Side-chain changes in a nanobody directed at a bacterial HD domain-containing protein

Target sequence: MITKKLIQAIKEQYALNWYGIHGIRHWGRVYANGLRLAEGTGAKVSVVKMFSIFHDSRRLNDGSDEAHGPRGAKLAEEFRGKYFELPDDEFELLIIACNQHTVLQIHTDITIQTCFDADRLDLARVGTMPDPRYLCTDLAKNSDIIAWANERSLSDYSPAIVTLWNQ

Starting nanobody sequence: QVQLQESGGGSVQAGGSLRLSCVASGSISSTAIMDWYRQAPGKQRELVAGINALGTPNYGDFVKGRFTISRDNAKNTVYLQMDSLKPEDTAVYYCAAIKFRDYQWEPLYWGHGTQVTVSS

A model of the two together, with the target as the first chain:
Amino acid sequence: MITKKLIQAIKEQYALNWYGIHGIRHWGRVYANGLRLAEGTGAKVSVVKMFSIFHDSRRLNDGSDEAHGPRGAKLAEEFRGKYFELPDDEFELLIIACNQHTVLQIHTDITIQTCFDADRLDLARVGTMPDPRYLCTDLAKNSDIIAWANERSLSDYSPAIVTLWNQ
Amino acid sequence: QVQLQESGGGSVQAGGSLRLSCVASGSISSTAIMDWYRQAPGKQRELVAGINALGTPNYGDFVKGRFTISRDNAKNTVYLQMDSLKPEDTAVYYCAAIKFRDYQWEPLYWGHGTQVTVSS
């Protein structure tokens, strides 16, 4: 469960512009993308939700930042038990997804694949169009899904959940 | 360093078949996307087929079901089975390894190529 306390704790240590290209609106779109994909993939929704707020939470710049995935996973480890709870099996999936989202094209686990695709569907914000050959799930490769995600990414659309997080 | 070594090229009559192999040295084949490209004289290099770490293939439009890509991760080898060959398939065929990095999909490693010649 994503609480105001959890979001505030992430914000207090976040190094970049909260509303920047890798910040809270991006996380909101990843959250929305992931939930839409999970309806069809059967991914574990709790993992998808937590991935959205942790995957970029430890970025140090908006360019090449090779180790931000592992740093985000480490933040999730530090915050577990203090700001959120997950069963061990779900937490392991979250850690893998965060660790590997920028260096592994595809994982065997559908929840991890759904997390990767949720993020990759928002690539248009940085000038890179999502490419179906590099997406994982069949649902994410659907042109209607890609078009829907691209429109939101290109306009810097802020999903309603972000308003709730910023309270 | 990673090195890619192609083999299996040669000359064949139109309608014939060839099987190309690409052996990777080093530790990249289990996580990398592996591609076959081709380049005919005077033309740009073009994607023929690719295969991800889980064995999911993709093909260039001109393939039209005639070619099949596969991989054997235990042998660090990628194969391209080419059937129903046409003279327009004459080219140097290159194996390439793509590492997912910063959402860039350009090959990081290339083989030196193997010639395929299809006579009418």
């Amino acid at each position: 469960m994503i609480t105001k306390k959890l979001i505030q704790a992430i914000k207090e240590q976040y190094a970049l512009n909260w509303y920047g290209i890798h910040g809270i609106r991006h996380w909101g779109r990843v959250y929305a993308n992931g939930l839409r994909l999970a309806e069809g993939t059967g991914a574990k929704v709790s993992v998808v939700k937590m991935f959205s707020i942790f995957h970029d939470s430890r970025r140090l710049n908006d360019g090449s930042d090779e180790a931000h995935g592992p740093r985000g996973a480490k933040l999730a480890e530090e915050f577990r038990g203090k700001y959120f709870e997950l069963p061990d099996d779900e937490f392991e999936l979250l850690i893998i997804a965060c660790n590997q989202h920028t260096v592994l094209q595809i994982h065997t686990d559908i929840t991890i694949q759904t997390c990767f695709d949720a993020d990759r569907l928002d690539l248009a914000r940085v000038g890179t169009m999502p490419d179906p050959r590099y997406l994982c799930t069949d649902l994410a490769k659907n042109s209607d899904i890609i078009a829907w995600a691209n429109e939101r990414s290109l306009s810097d659309y802020s999903p309603a959940i972000v308003t709730l997080w910023n309270q | 360093q990673v090195q890619l070594q192609e083999s299996g090229g040669g000359s064949v009559q139109a309608g014939g078949s060839l099987r190309l192999s690409c052996v990777a040295s080093g530790s990249i084949s289990s996580t990398a996307i592996m591609d076959w490209y081709r380049q005919a004289p005077g033309k740009q290099r073009e994607l023929v087929a690719g295969i991800n770490a889980l064995g999911t293939p993709n093909y260039g439009d001109f393939v039209k079901g005639r070619f099949t890509i596969s991989r054997d991760n235990a042998k660090n080898t990628v194969y391209l089975q080419m059937d129903s060959l046409k003279p327009e398939d004459t080219a140097v065929y290159y194996c390439a390894a793509i590492k997912f990095r910063d959402y860039q999909w350009e090959p990081l490693y290339w083989g030196h190529g193997t010639q395929v010649t299809v006579s009418s």

The site consists mostly of target loops, including residues 62–66, 102–108 and 133–134, alongside helical R120, L123 and V126. Both chains are numbered sequentially, without an antibody numbering scheme. All structures and outcomes are computed, and none comes from measurement. Each mutant is built from and compared with the reference, the best design so far.

The first mutant changes F to S at position 100, Y to W at 103 and W to R at 105, all in CDR3. Predicted binding is greatly diminished, and no reliable pose emerges. In the reference, binder F100 lies against target residues 102–105 and R120, binder Y103 hydrogen-bonds to target D119, and binder W105 rests on target Y134. Losing aromatic surface may be costly, but the changes cannot be separated.

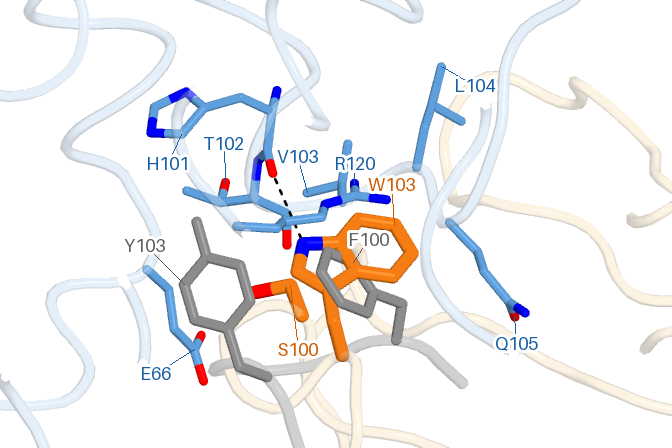
Binder F to S at 100 and Y to W at 103 near target T102, V103 and R120, with old side chains gray, new ones orange and target residues blue. The close-ups each come from a single predicted structure, whose polar contacts are dashed; the text counts only contacts that most of the models share.

With I to P at position 98 and D to Y at 102, the nanobody is predicted to bind far more loosely. Binder I98 only grazes target R133 and Y134, while D102 hydrogen-bonds to target S64. The mutant has no dependable pose, perhaps because proline constrains CDR3 or tyrosine cannot replace the small polar group.

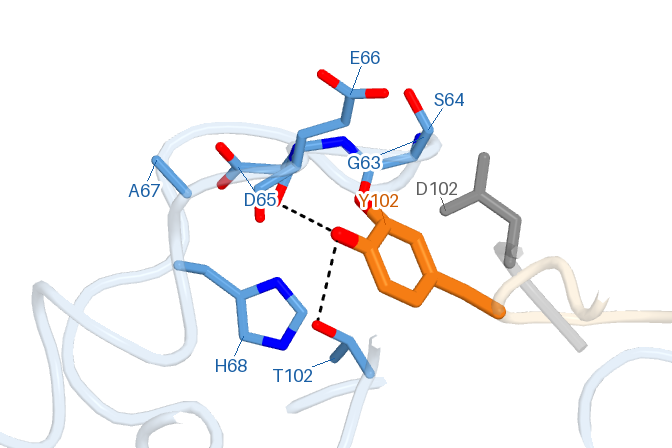
Binder D to Y at 102 near target S64, E66 and T102.

The calculations indicate that Y to F at position 103 strongly favors complex formation. The tyrosine packed against target T102, R120 and L123 and bonded to D119. In a shifted pose, phenylalanine meets target H22, G63 and V126, and its backbone hydrogen-bonds to T128. Binder F100 loses some packing, while W105 gains target R120 and N58 bonds to target R133. Removing the hydroxyl apparently lets the ring settle in a better location. This mutant becomes the reference.

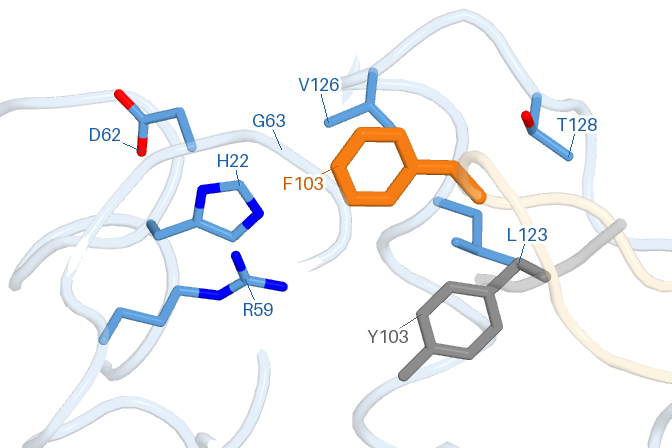
Binder Y to F at 103 among target H22, G63, V126 and T128.

The prediction for T to I at position 31, in CDR1, is a large loss. Threonine lay against target L104, but isoleucine finds no stable contact. The pose moves, separating binder I33 from target Q105 and binder N52 from target I106, so the cost seems to involve the wider interface.

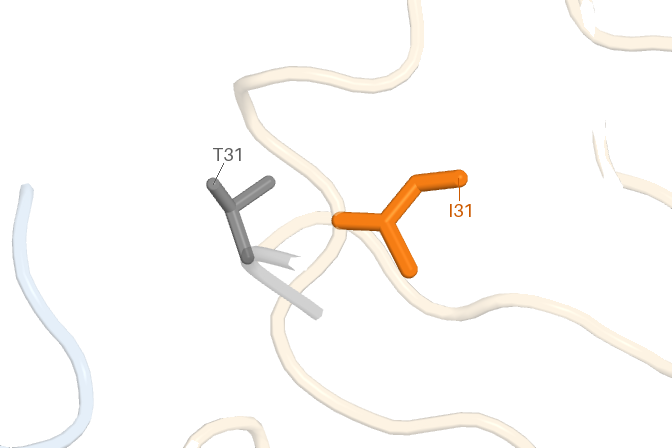
Binder T to I at 31, with the old binder superposed on the new pose and no target residue close enough to draw.

After I to Y at position 98, Q to N at 104 and W to Q at 105, predicted affinity is sharply reduced, with no credible pose. Binder I98 touched target Y134, W105 spanned target Q105, R120 and Y134, and Q104 merely brushed target T128. The loss of the broad tryptophan ring is one plausible cause.

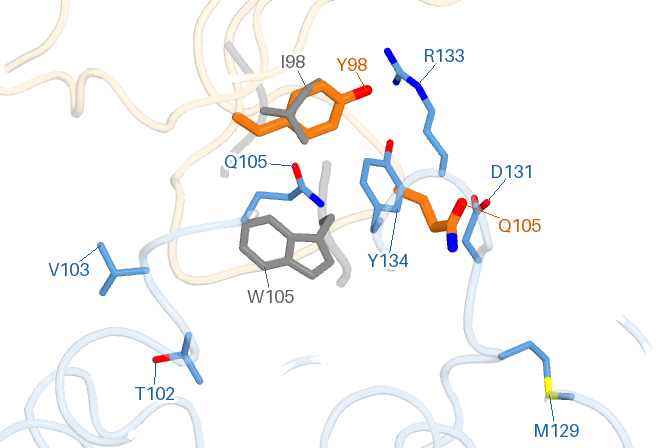
Binder I to Y at 98 and W to Q at 105, superposed on the earlier pose near target Q105, R133 and Y134.

A mutant with I to L at position 33, G to I at 50 and N to K at 58 is predicted to perform far worse than the reference, and cannot be placed reliably. Binder I33 contacted target Q105 and Y134, while G50 and N58 faced target R133. Added bulk and a positive charge beside that arginine could both be unfavorable.

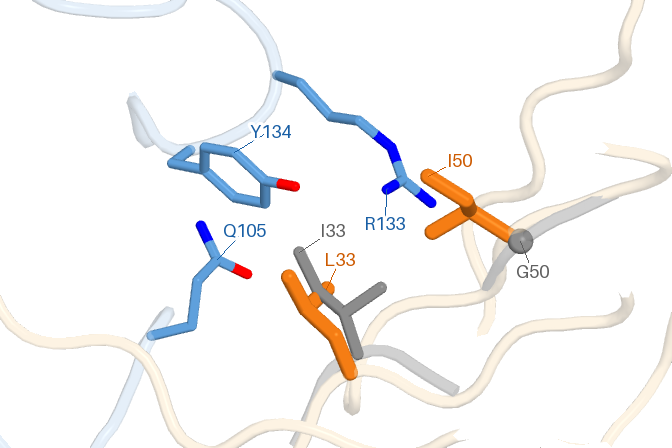
Binder I to L at 33 and G to I at 50, superposed on the earlier pose near target Q105, R133 and Y134.

I to V at position 33 is next examined alone. Predicted binding is greatly diminished, again without a trustworthy pose. Valine is just one carbon smaller, suggesting that the fit against target Q105 and Y134 is sensitive to shape.

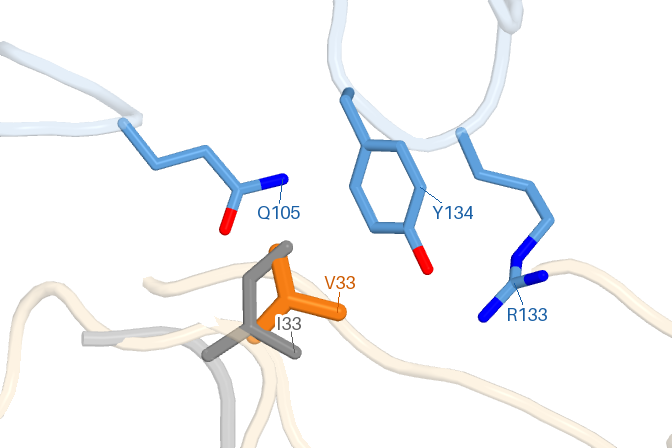
Binder I to V at 33 near target Q105, R133 and Y134.

Once N to D at position 58 and E to R at 106 are introduced, the nanobody is expected to bind more tightly. In CDR2, the hydrogen bond from position 58 to target R133 becomes a salt bridge, although binder D102 loses its bond to target S64. Neither residue at binder position 106 makes a lasting contact. Charge pairing is a likely but unisolated explanation, and both changes enter the reference.

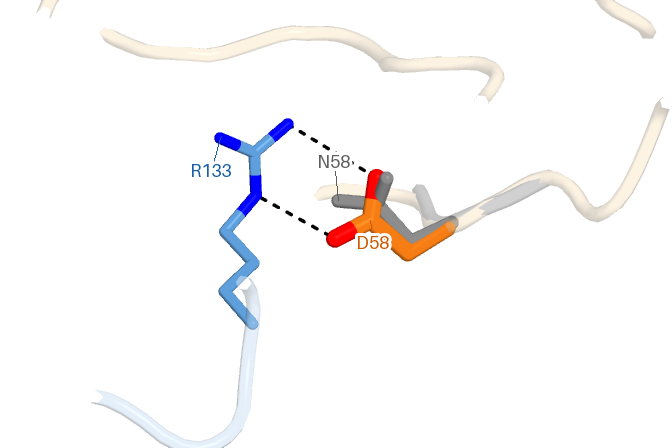
Binder N to D at 58 beside target R133.

By calculation, S to F at position 29, A to I at 53 and D to T at 58 together favor complex formation. Binder I53 packs against target I106, which alanine scarcely reached, while position 29 remains out of steady contact. Binder T31 gains target V103, and D102 recovers its bond to target S64. Threonine gives up the salt bridge at 58, which hydrophobic packing may more than repay. All three changes are carried forward.

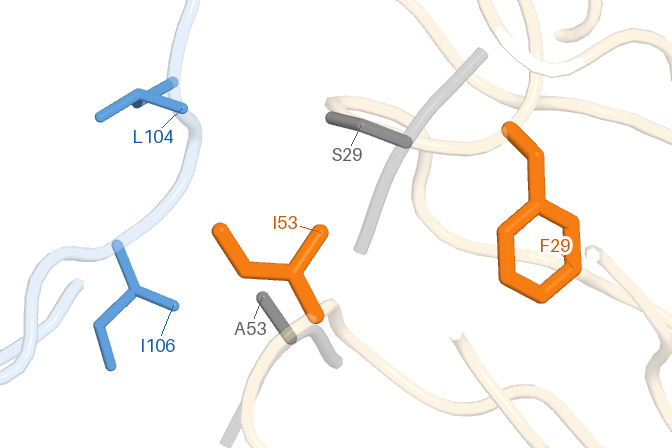
Binder S to F at 29 and A to I at 53, with target L104 and I106.

The computed result for D to G at position 102, F to Y at 103 and W to F at 105 is a large loss. Glycine trades the bond to target S64 for a backbone bond to target T102, and binder F105 lacks tryptophan's contacts with target L104 and R120. The pose shifts and tyrosine returns to target D119, consistent with its hydroxyl favoring the earlier arrangement, though the other changes may contribute.

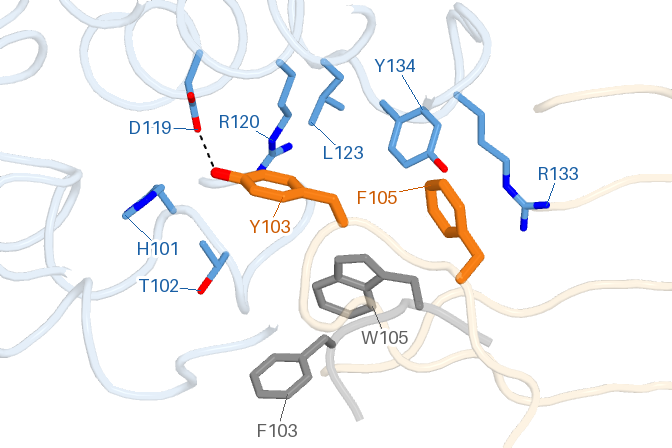
Binder F to Y at 103 and W to F at 105 near target D119, R120 and Y134, with the old binder superposed on the new pose.

Following T to I at position 31 and I to G at 33, predicted affinity is reduced. Here binder I31 keeps threonine's contacts with target V103 and L104, so isoleucine can fit in this setting. Glycine loses target Y134 and hardly reaches Q105, probably costing packing. The contacts do not explain why this pair suffers less than the earlier single changes at these positions.

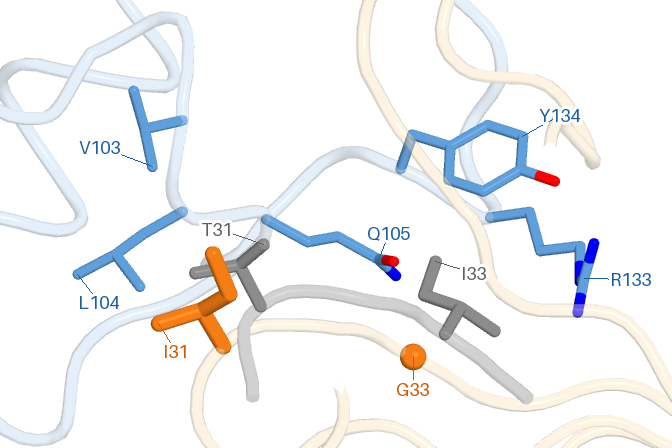
Binder T to I at 31 and I to G at 33 near target V103, L104, Q105 and Y134.

The mutant with D to Y at position 35, I to L at 53 and D to M at 102 is modelled as far worse than the reference, with no settled pose. It removes the salt bridge from binder D35 to target R133 and the side chain that bonds to target S64, and reshapes the residue facing target I106. Any of these could matter.

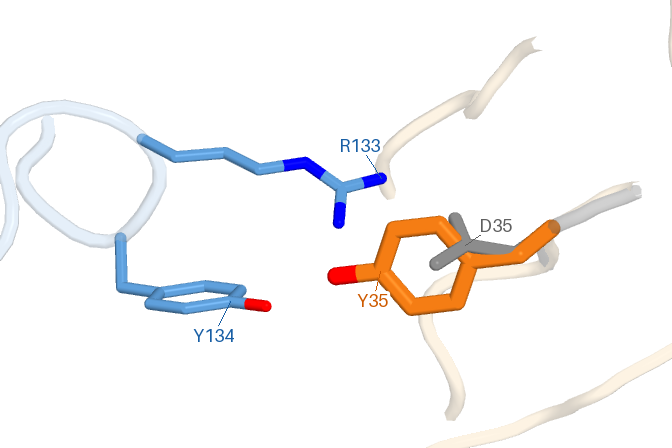
Binder D to Y at 35, superposed on the earlier pose near target R133 and Y134.

T to A at position 31 leaves predicted binding essentially unaffected. Alanine only skims target V103 and L104, implying that threonine's packing there contributes little. The reference keeps threonine.

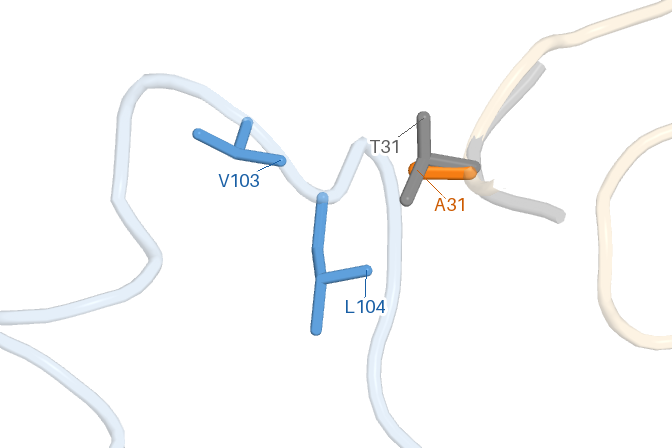
Binder T to A at 31 beside target V103 and L104.

With D to A at position 35, G to N at 50 and I to M at 98, the nanobody is predicted to bind much more loosely and has no reliable placement. All three positions face target R133 or Y134. Alanine cannot pair with the arginine, and the other changes may disturb the neighboring fit.

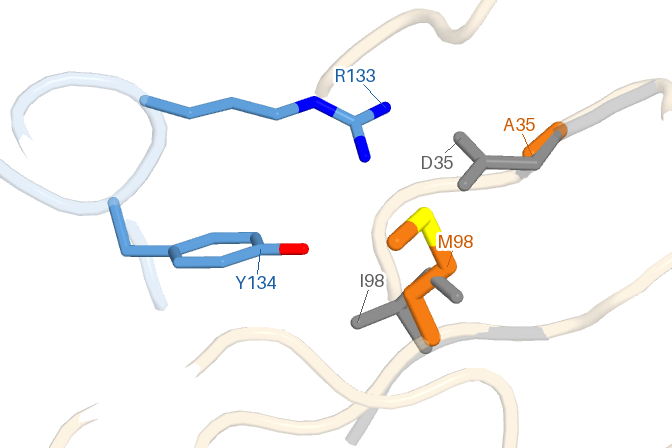
Binder D to A at 35 and I to M at 98, superposed on the earlier pose near target R133 and Y134.

The calculations indicate that D to Y at position 35 with T to Q at 58 strongly disfavors complex formation, leaving no convincing pose. Binder T58 had little contact with target R133, so losing the D35 salt bridge is the likelier cause, although position 35 is never changed alone.

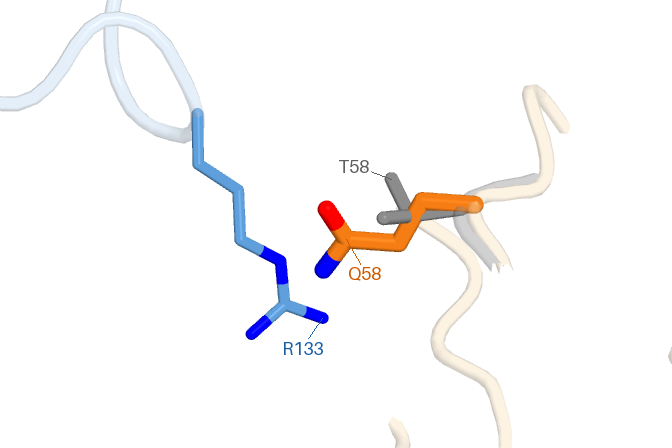
Binder T to Q at 58, superposed on the earlier pose near target R133.

The prediction for L to I at position 54 is no appreciable change. Isoleucine retains target I106 but loses T108, suggesting that the latter contact is dispensable. Leucine stays in the reference.

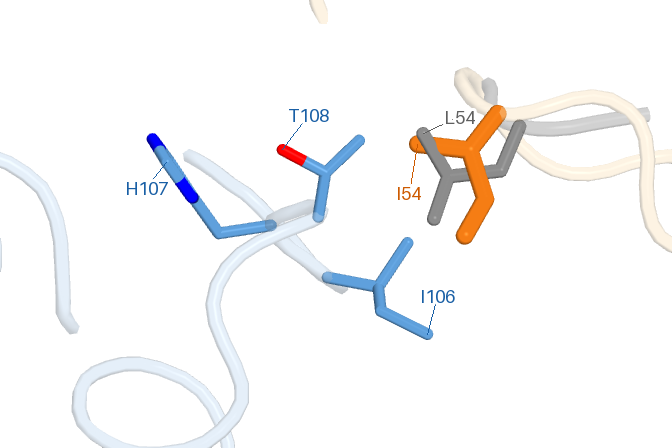
Binder L to I at 54 near target I106, H107 and T108.

The best design carries S to F at 29, A to I at 53, N to T at 58, Y to F at 103 and E to R at 106. Its modelled interface is confident, and its predicted binding is far better than at the start.

Final nanobody sequence: QVQLQESGGGSVQAGGSLRLSCVASGSIFSTAIMDWYRQAPGKQRELVAGINILGTPTYGDFVKGRFTISRDNAKNTVYLQMDSLKPEDTAVYYCAAIKFRDFQWRPLYWGHGTQVTVSS

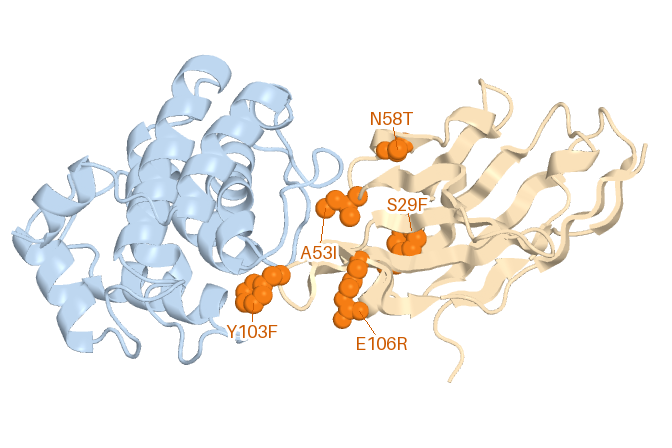
The final complex, with the target pale blue, the binder pale orange and side chains that differ from the start as orange spheres.

For this target, the predictions most clearly favor phenylalanine at binder position 103, against target H22, G63 and V126, and isoleucine at 33, against target Q105 and Y134. Combined changes also support an acidic residue at 35 for target R133, tryptophan at 105 and isoleucine at 98 for target Y134, and hydrophobic bulk at 53 for target I106. Binder F100, R101 and D102 complete the modelled interface at target T102, E66 and S64 respectively, though none is tested alone. Position 31 accepts threonine or alanine, 54 accepts leucine or isoleucine, and 58 need not be charged. The predictions argue against tyrosine at 103, a smaller residue at 33, isoleucine at 31, and combinations that remove the charge at 35 or add bulk at 50.